Q: The target is a DUF192 domain-containing protein from Dokdonia, possibly just one domain of it: MKSLLKIVLVIFVSITITNCKETKEEKVITETEFVFTKEGTLTLTKANGTPIKTIAVEFAEDDYERETGLMHRSSMKPLQGMLFIQDVERIQNFYMKNTLIPLDLIFIDSNKKVVSFAENAKPLDLTSLSSQVPAKYVLEINGGLSEEWVIEIGDTVEWTRD

The starting minibinder is: QYFIYYLRAKAKNPRQRRMIRRLERILERIEEEIREAEDSDDDDAERELRRLRFMYRYVMHKFLKYYERGRYDTLEEFLEEYEEYLRRRAQ

In silico complex, binder last:
């Protein structure tokens, strides 16, 4: 009887202490996320004029925004993306530095036509993702959607600002 | 905060003053999380600290972009999203 009560007391105290010491809210740092903020609307259209999709976008249009991109985002909704607006039409090189979600990169020329892809870019991969041909814009969407939406070379992209 | 003081001195109407106060509160909350990360022994603390400092700069940059361009509807949505996100993290 007395030894059983001591064992139960020790277990109870250990559990309470462990719970207080193991609360992640006091010591564990949760991953920080950036919040998506719609800045405009982007429409993808087949070369023949058939609509593909309309999505919400953020724009990356200054040096800071282009360098930051979708870094530190833990998720993005299927109808959300980021449009990079480059200063010069040229072969673009992107990477997945600090990028936690898989992306499809859609390279777009100065005539707003799709010219190439880097599909299913792997999170945190520092390997260069080349447009292989000159591009003025880059659209980033969730990995796999360019195939699911049947986006093809020659499709057109238009956008408006909010 | 020198930068916040500058913005307040230039504010022309109640809407602008309100947005600046909201920014100030968001930045104070991020600073609190930075201090918690600096004090943590967790293996992930250094990575989270870098992300929090990046977020501080990001919020400042986007606020100024929207504010200087007069995109106040977008700016108020931006502030609301970050206020809600940070509030949930404090739970």
């Amino acid at each position: 009887m007395k030894s059983l009560l001591k064992i139960v007391l020790v277990i109870f105290v250990s559990i309470t202490i462990t719970n207080c010491k193991e609360t992640k809210e006091e010591k564990v740092i949760t991953e920080t996320e950036f919040v998506f903020t719609k800045e405009g609307t982007l429409t993808l259209t087949k070369a023949n004029g058939t609509p593909i999709k309309t999505i919400a976008v953020e724009f990356a249009e200054d040096d800071y925004e282009r360098e930051t991109g979708l870094m530190h985002r833990s998720s993005m909704k299927p109808l959300q993306g980021m449009l990079f607006i480059q200063d010069v039409e040229r072969i673009q090189n992107f990477y997945m530095k600090n990028t936690l979600i898989p992306l499809d990169l859609i390279f777009i020329d100065s005539n707003k036509k799709v010219v190439s892809f880097a599909e299913n870019a792997k999170p945190l991969d520092l390997t260069s993702l080349s447009s292989q041909v000159p591009a003025k814009y880059v659209l980033e969407i969730n990995g796999g959607l360019s195939e699911e939406w049947v986006i093809e070379i020659g499709d057109t992209v238009e956008w408006t600002r909010d | 905060q020198y930068f916040i003081y500058y913005l307040r001195a230039k504010a022309k109407n109640p809407r602008q003053r309100r947005m600046i106060r909201r920014l100030e509160r968001i930045l104070e909350r991020i600073e609190e999380e930075i201090r918690e990360a600096e004090d943590s022994d967790d293996d992930d603390a250094e990575r989270e600290l870098r992300r929090l400092r990046f977020m501080y700069r990001y919020v400042m940059h986007k606020f100024l972009k929207y504010y200087e361009r007069g995109r106040y509807d977008t700016l108020e949505e931006f502030l609301e999203e970050y206020e809600e996100y940070l509030r949930r993290r404090a739970q």

Where do they meet?

A: Binder helices 3 and 4 lie against a target loop around Phe34 and an acidic patch including Glu39, Glu61 and Glu65. Every structure and binding outcome here is computed, and none is measured. Changed residues are always the binder's, and the partners they touch are the target's.

Q: Evaluate Ala37 to Glu, Leu52 to Gln and Arg69 to Glu together. Ala37 grazes target Ile29, Leu52 packs against Thr32, and Arg69 pairs with Glu61.

A: Predicted affinity decreases. The binder shifts, and none of the replacements keeps a steady contact. Reversing a charge beside Glu61 may contribute.

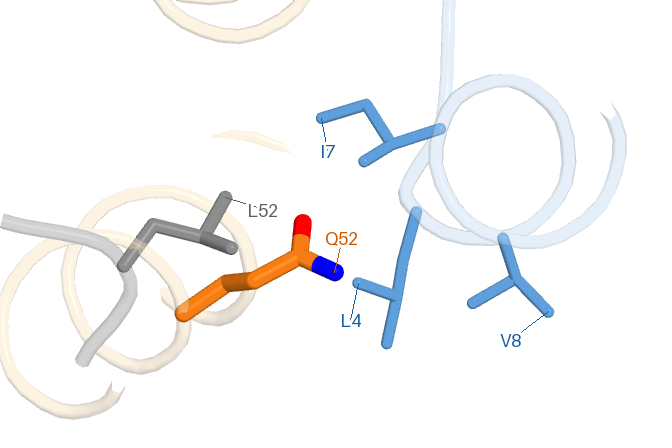
Leu52 to Gln with target Leu4, Ile7 and Val8; old side chains are gray, new ones orange and target residues blue. Only one of the repeated predictions is pictured each time, with dashes for its possible hydrogen bonds; only those that persist from model to model count as bonds in the text.

Q: Can I combine Phe54 to Tyr, Arg57 to Gly, Arg71 to Lys and Tyr82 to Phe without losing binding? Phe54 contacts target Phe34, Thr68, Met71 and His72, Tyr82 bonds to Val35's backbone, and the arginines hardly touch.

A: Yes, predicted binding holds steady. Tyr54 gains a hydrogen bond to Arg73 while Phe82 loses one, perhaps an even trade. The parent sequence stays.

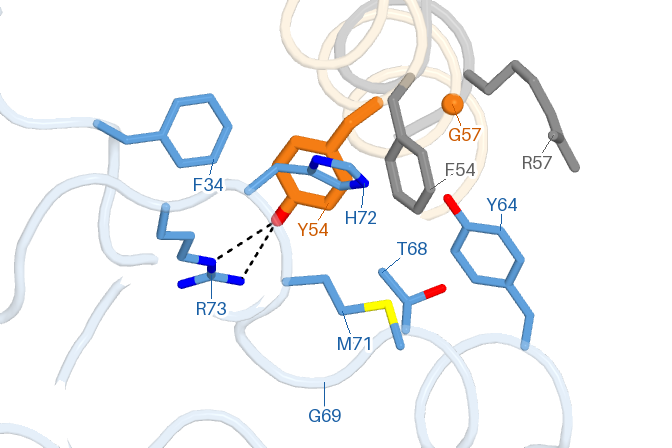
Phe54 to Tyr and Arg57 to Gly, with target Phe34, Tyr64 and Arg73.

Q: Does Tyr58 to Phe bind more tightly or more loosely? This helix 3 tyrosine rests on target Phe34 and hydrogen-bonds to Glu58 and Arg73.

A: More tightly, by prediction, making this the parent sequence. The binder resettles, with Phe58 against Phe34 and Arg73. The hydroxyl's bonds may not repay the cost of removing it from water.

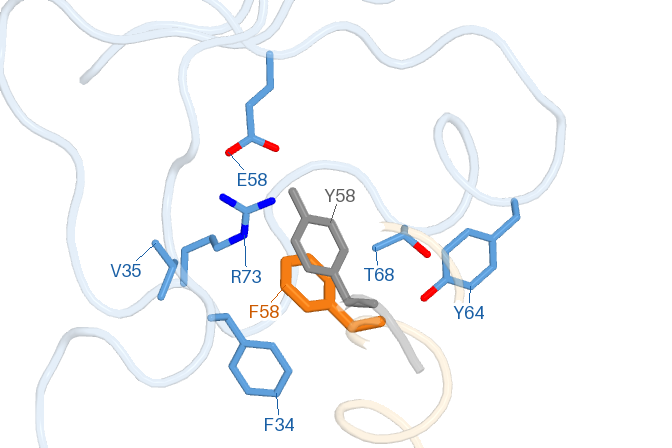
Tyr58 to Phe, with target Phe34, Glu58 and Arg73.

Q: Does Asp44 to Trp with Arg51 to Tyr strengthen binding? Asp44 has no steady partner; Arg51 pairs with target Glu33 and touches Phe34.

A: No, modelled binding stays about the same. Trp44 finds no partner, and Tyr51 leans on His72, possibly offsetting the lost salt bridge.

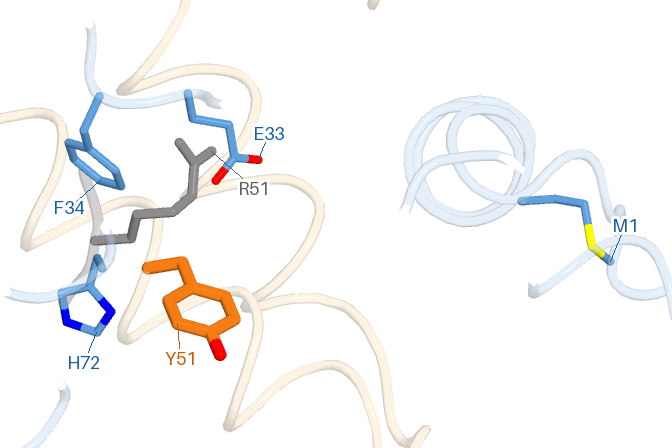
Arg51 to Tyr, with target Glu33, Phe34 and His72.

Q: Is binding lower or higher after Met55 to Leu and Met60 to Gln? Met55 lies against target Glu33 and Phe34; Met60 has no lasting contact.

A: Higher in the prediction, so both carry forward. Leu55 keeps the same partners and Gln60 has none. Less flexible leucine may pack more cheaply, but neither change is tested alone.

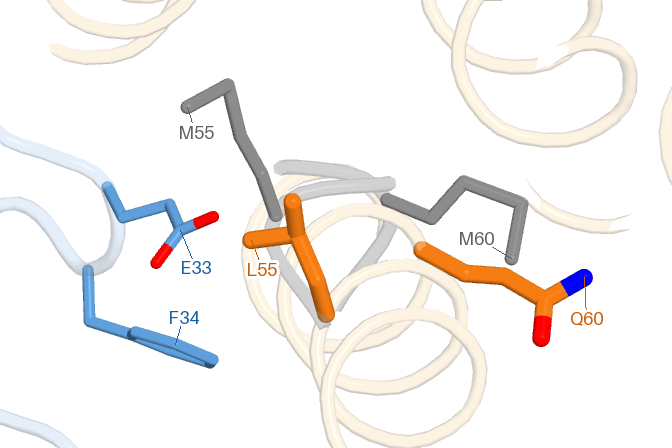
Met55 to Leu and Met60 to Gln, with target Glu33 and Phe34.

Q: Does binding get worse or better with Thr74 to Val and Tyr85 to Glu, both in helix 4? Thr74 brushes target Thr37; Tyr85 hydrogen-bonds to Glu33.

A: Worse, the prediction suggests. Val74 reaches Asp162 and Glu85 lies along Thr32, Glu33 and Val35. However, the binder shifts and its Lys62 loses a salt bridge to target Glu58, which may outweigh those gains.

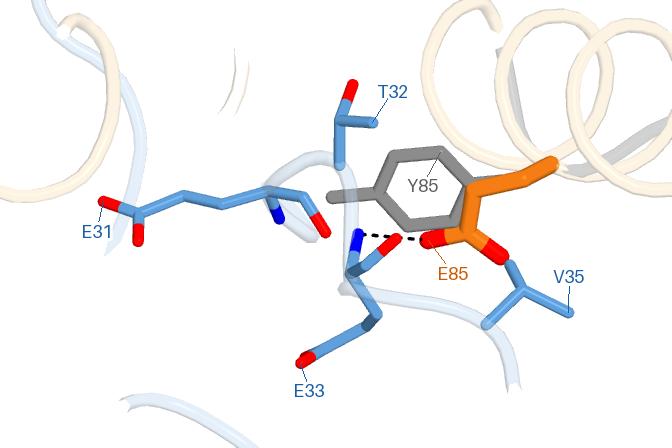
Tyr85 to Glu, with target Thr32, Glu33 and Val35.

Q: Evaluate Glu81 to Asn, Tyr85 to Glu and Arg89 to Gln. Glu81 touches target Val35, Tyr85 bonds to Glu33, and Arg89 currently lacks a steady partner.

A: Predicted affinity increases, and this becomes the parent sequence. Asn81, Glu85 and Gln89 hydrogen-bond to the backbone of Phe36, Glu33 and Thr30 respectively, probably securing the loop along helix 4. Glu85 also appears in the preceding mutant, so context evidently matters.

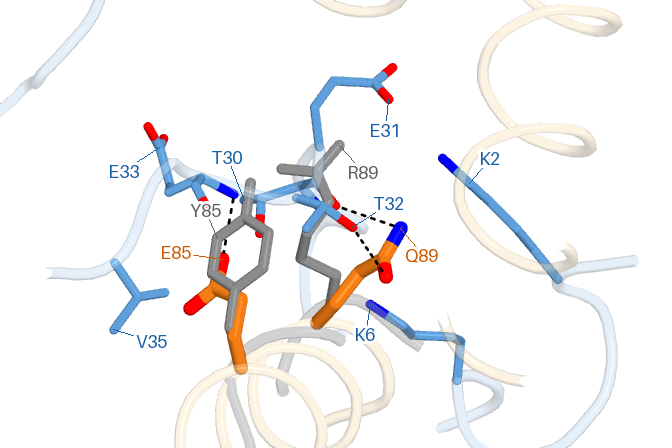
Tyr85 to Glu and Arg89 to Gln, with target Thr30, Glu33 and Val35.

Q: Can I order Arg51 to Tyr with Leu55 to His without losing binding? Arg51 now contacts target Thr32 and His72, and Leu55 covers Thr32 and Phe34.

A: No, predicted binding drops sharply. Both keep their partners, but the binder moves and its own Glu33 releases target Thr32. Since Tyr51 is tolerated in an earlier background, polar histidine against Phe34 is the likelier suspect.

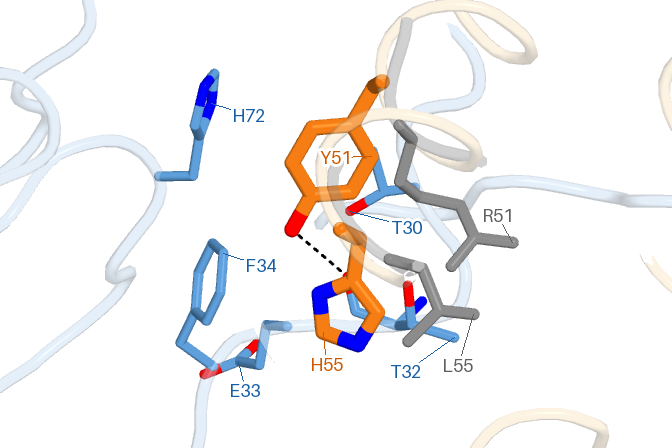
Arg51 to Tyr and Leu55 to His, with target Thr32, Phe34 and His72.

Q: Is binding tighter or looser with Leu55 to Phe, Arg71 to Met and Tyr82 to Phe? Leu55 contacts target Thr32 and Phe34; Arg71 and Tyr82 bond to the backbone of Asp162 and Val35.

A: Looser, as modelled. Phe55 still packs, but both hydrogen bonds vanish, plausibly because methionine and phenylalanine side chains cannot make them.

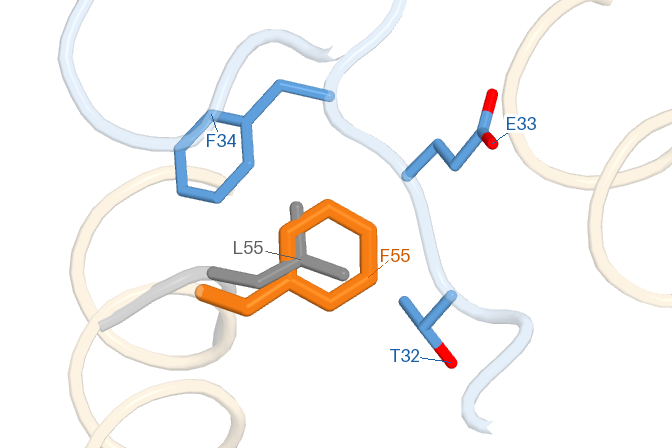
Leu55 to Phe, with target Thr32, Glu33 and Phe34.

Q: Do Leu55 to Ala, Tyr82 to Val and Gln89 to Ala strengthen binding? Leu55 and Tyr82 both touch target Phe34, and Gln89 bonds to Thr30.

A: No, computed binding weakens. Ala55 retains only Phe34, Val82 leaves it, and Ala89 moves to Lys27 and Val28. Shrinking all three probably leaves the loop poorly supported.

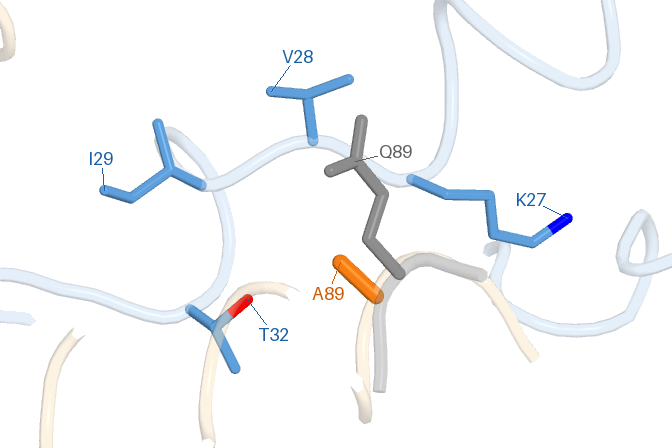
Gln89 to Ala, with target Lys27, Val28 and Ile29.

Q: Is binding lower or higher after Glu36 to Leu, Leu55 to Lys, Tyr82 to Glu and Gln89 to Met? Glu36 has no steady partner; the others hold the target loop between Thr30 and Val35.

A: Neither; the prediction is essentially unchanged, so the parent sequence stays. Glu82 loses contact, but Lys55 bonds to Thr32 and Glu33 while still lying against Phe34, which may compensate.

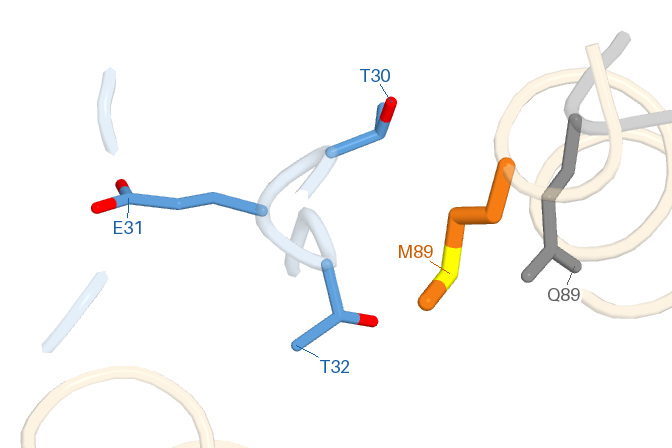
Gln89 to Met, with target Thr30, Glu31 and Thr32.

Q: Do Lys10 to Arg, Phe54 to Val, Thr74 to Val and Glu77 to Arg make binding worse or better? Lys10 lacks a partner, Phe54 contacts target Phe34, Thr68 and His72, and Thr74 and Glu77 sit by Thr37.

A: Better, according to the prediction, and all four carry forward. Val54 keeps Phe34 and His72, Val74 touches Asp162, and Arg77 forms a salt bridge with Asp162 and bonds to Lys38's backbone. Positive charge plausibly suits that acidic end, though its share isn't isolated.

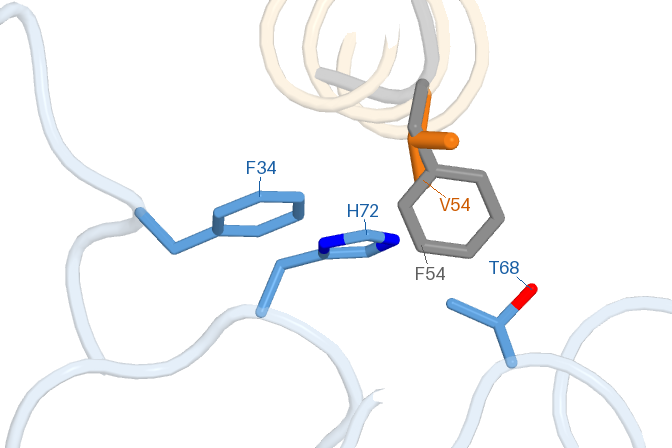
Phe54 to Val, with target Phe34, Thr68 and His72.

Q: Evaluate Phe58 to Arg, His61 to Tyr, Lys62 to His and Arg71 to Lys. Phe58 rests on target Phe34, His61 bonds to Asp62, Lys62 bridges Glu39 and Glu65, and Arg71 bonds to Asp162.

A: Predicted affinity falls steeply. Tyr61 and Lys71 preserve their contacts, but His62 loses both salt bridges and Arg58 approaches target Arg73. Lost attraction and added repulsion probably combine.

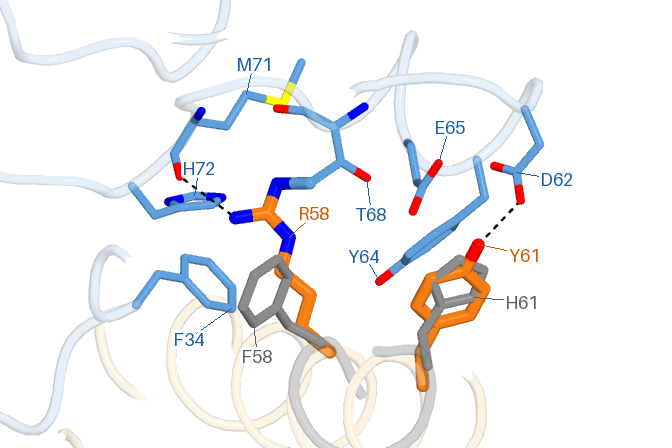
Phe58 to Arg and His61 to Tyr, with target Phe34, Asp62 and Tyr64.

Q: Can I make Asn13 to Thr and Asp44 to Gly without losing binding? Neither residue steadily touches the target.

A: Yes, binding is expected to hold, presumably because both remain outside the interface. The parent sequence is retained.

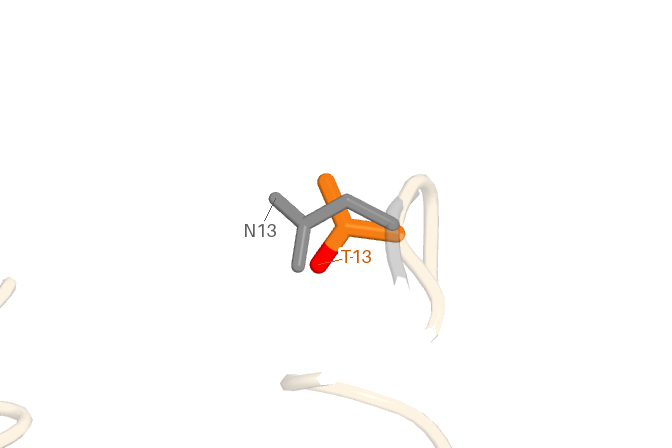
Asn13 to Thr, with no target residue close enough to draw.

Q: Does the mutant with Arg51 to His, Val74 to Pro and Phe78 to Met bind more tightly or more loosely? Arg51 contacts target Thr32 and His72, Val74 meets Asp162, and Phe78 meets Thr37.

A: More loosely, by prediction. His51 keeps its partners, but Pro74 disengages and Met78 only skims Thr37. Binder Asn81 also loses a hydrogen bond, suggesting that helix 4 loosens.

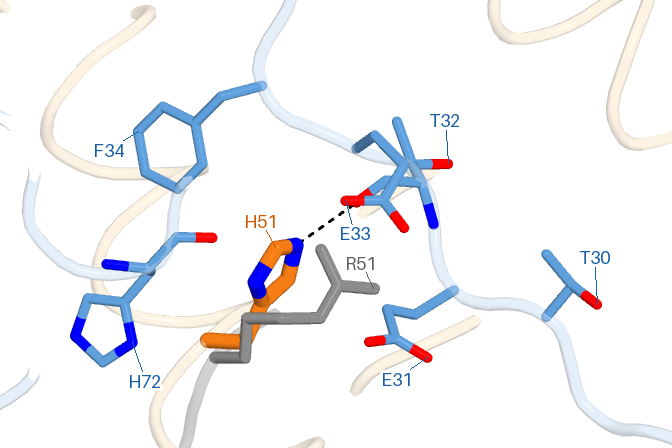
Arg51 to His, with target Thr32, Phe34 and His72.

Q: Does Lys65 to Arg with Phe78 to Asp strengthen binding? Lys65 bridges target Glu61 and Glu65; Phe78 lies against Thr37.

A: No, modelled binding gets weaker. Arg65 swaps Glu61 for Asp62, and Asp78 hydrogen-bonds to Thr37. That bond may be poor compensation for replacing a hydrophobic ring with a charge.

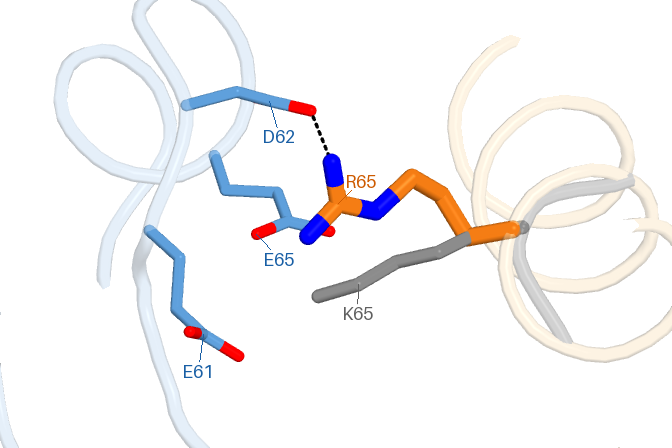
Lys65 to Arg, with target Glu61, Asp62 and Glu65.

Q: Is binding lower or higher after Glu33 to Asp, Ser40 to Thr, Tyr82 to Thr and Glu85 to Gln? Binder Glu33 bonds to target Thr32, Ser40 is unengaged, and Tyr82 and Glu85 bond to the loop's backbone.

A: Much lower in the prediction. Asp33 loses contact, Thr82 scarcely reaches Val35, and Gln85 loses its hydrogen bond. Releasing several holds on one loop probably explains the drop.

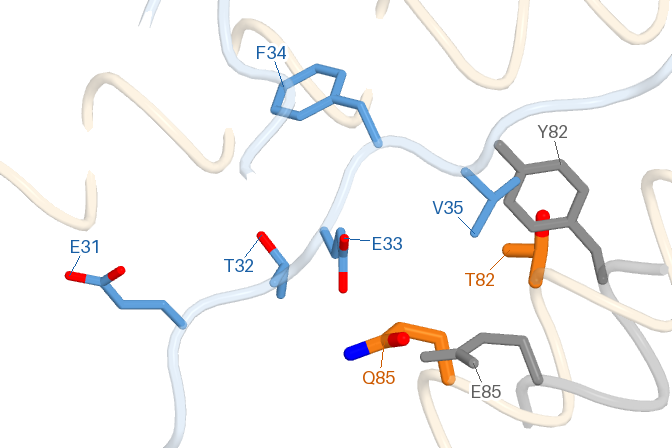
Glu85 to Gln and Tyr82 to Thr, with target Glu33, Phe34 and Val35.

Q: Which design is best overall?

A: The parent sequence that acquires Arg10, Val54, Val74 and Arg77. It is predicted to bind far better than the start, with a confidently modelled interface: QYFIYYLRARAKNPRQRRMIRRLERILERIEEEIREAEDSDDDDAERELRRLRVLYRFVQHKFLKYYERGRYDVLERFLENYEEELRRQAQ

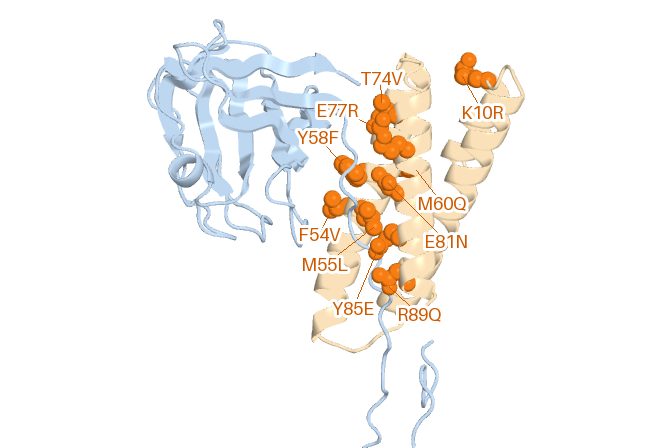
The final complex, with the target pale blue, the binder pale orange and side chains differing from the start as orange spheres.

Q: What does this target want from a binder?

A: The predictions favor hydrophobic side chains at binder positions 54, 55 and 58 around target Phe34, and Phe78 against Thr37. Only Phe58's benefit is shown by a single change. Along the target loop, they favor hydrogen-bonding partners: binder Glu33, Asn81, Tyr82, Glu85 and Gln89. Facing the target's acidic residues, they favor positive charges: Lys62, Lys65, Arg69 and Arg77.

They disfavor mutants that remove those charges, put arginine at 58 near target Arg73, place histidine at 55, replace Phe78, or give up several loop contacts without making new ones. Those warnings all come from combined changes, so each is an inference.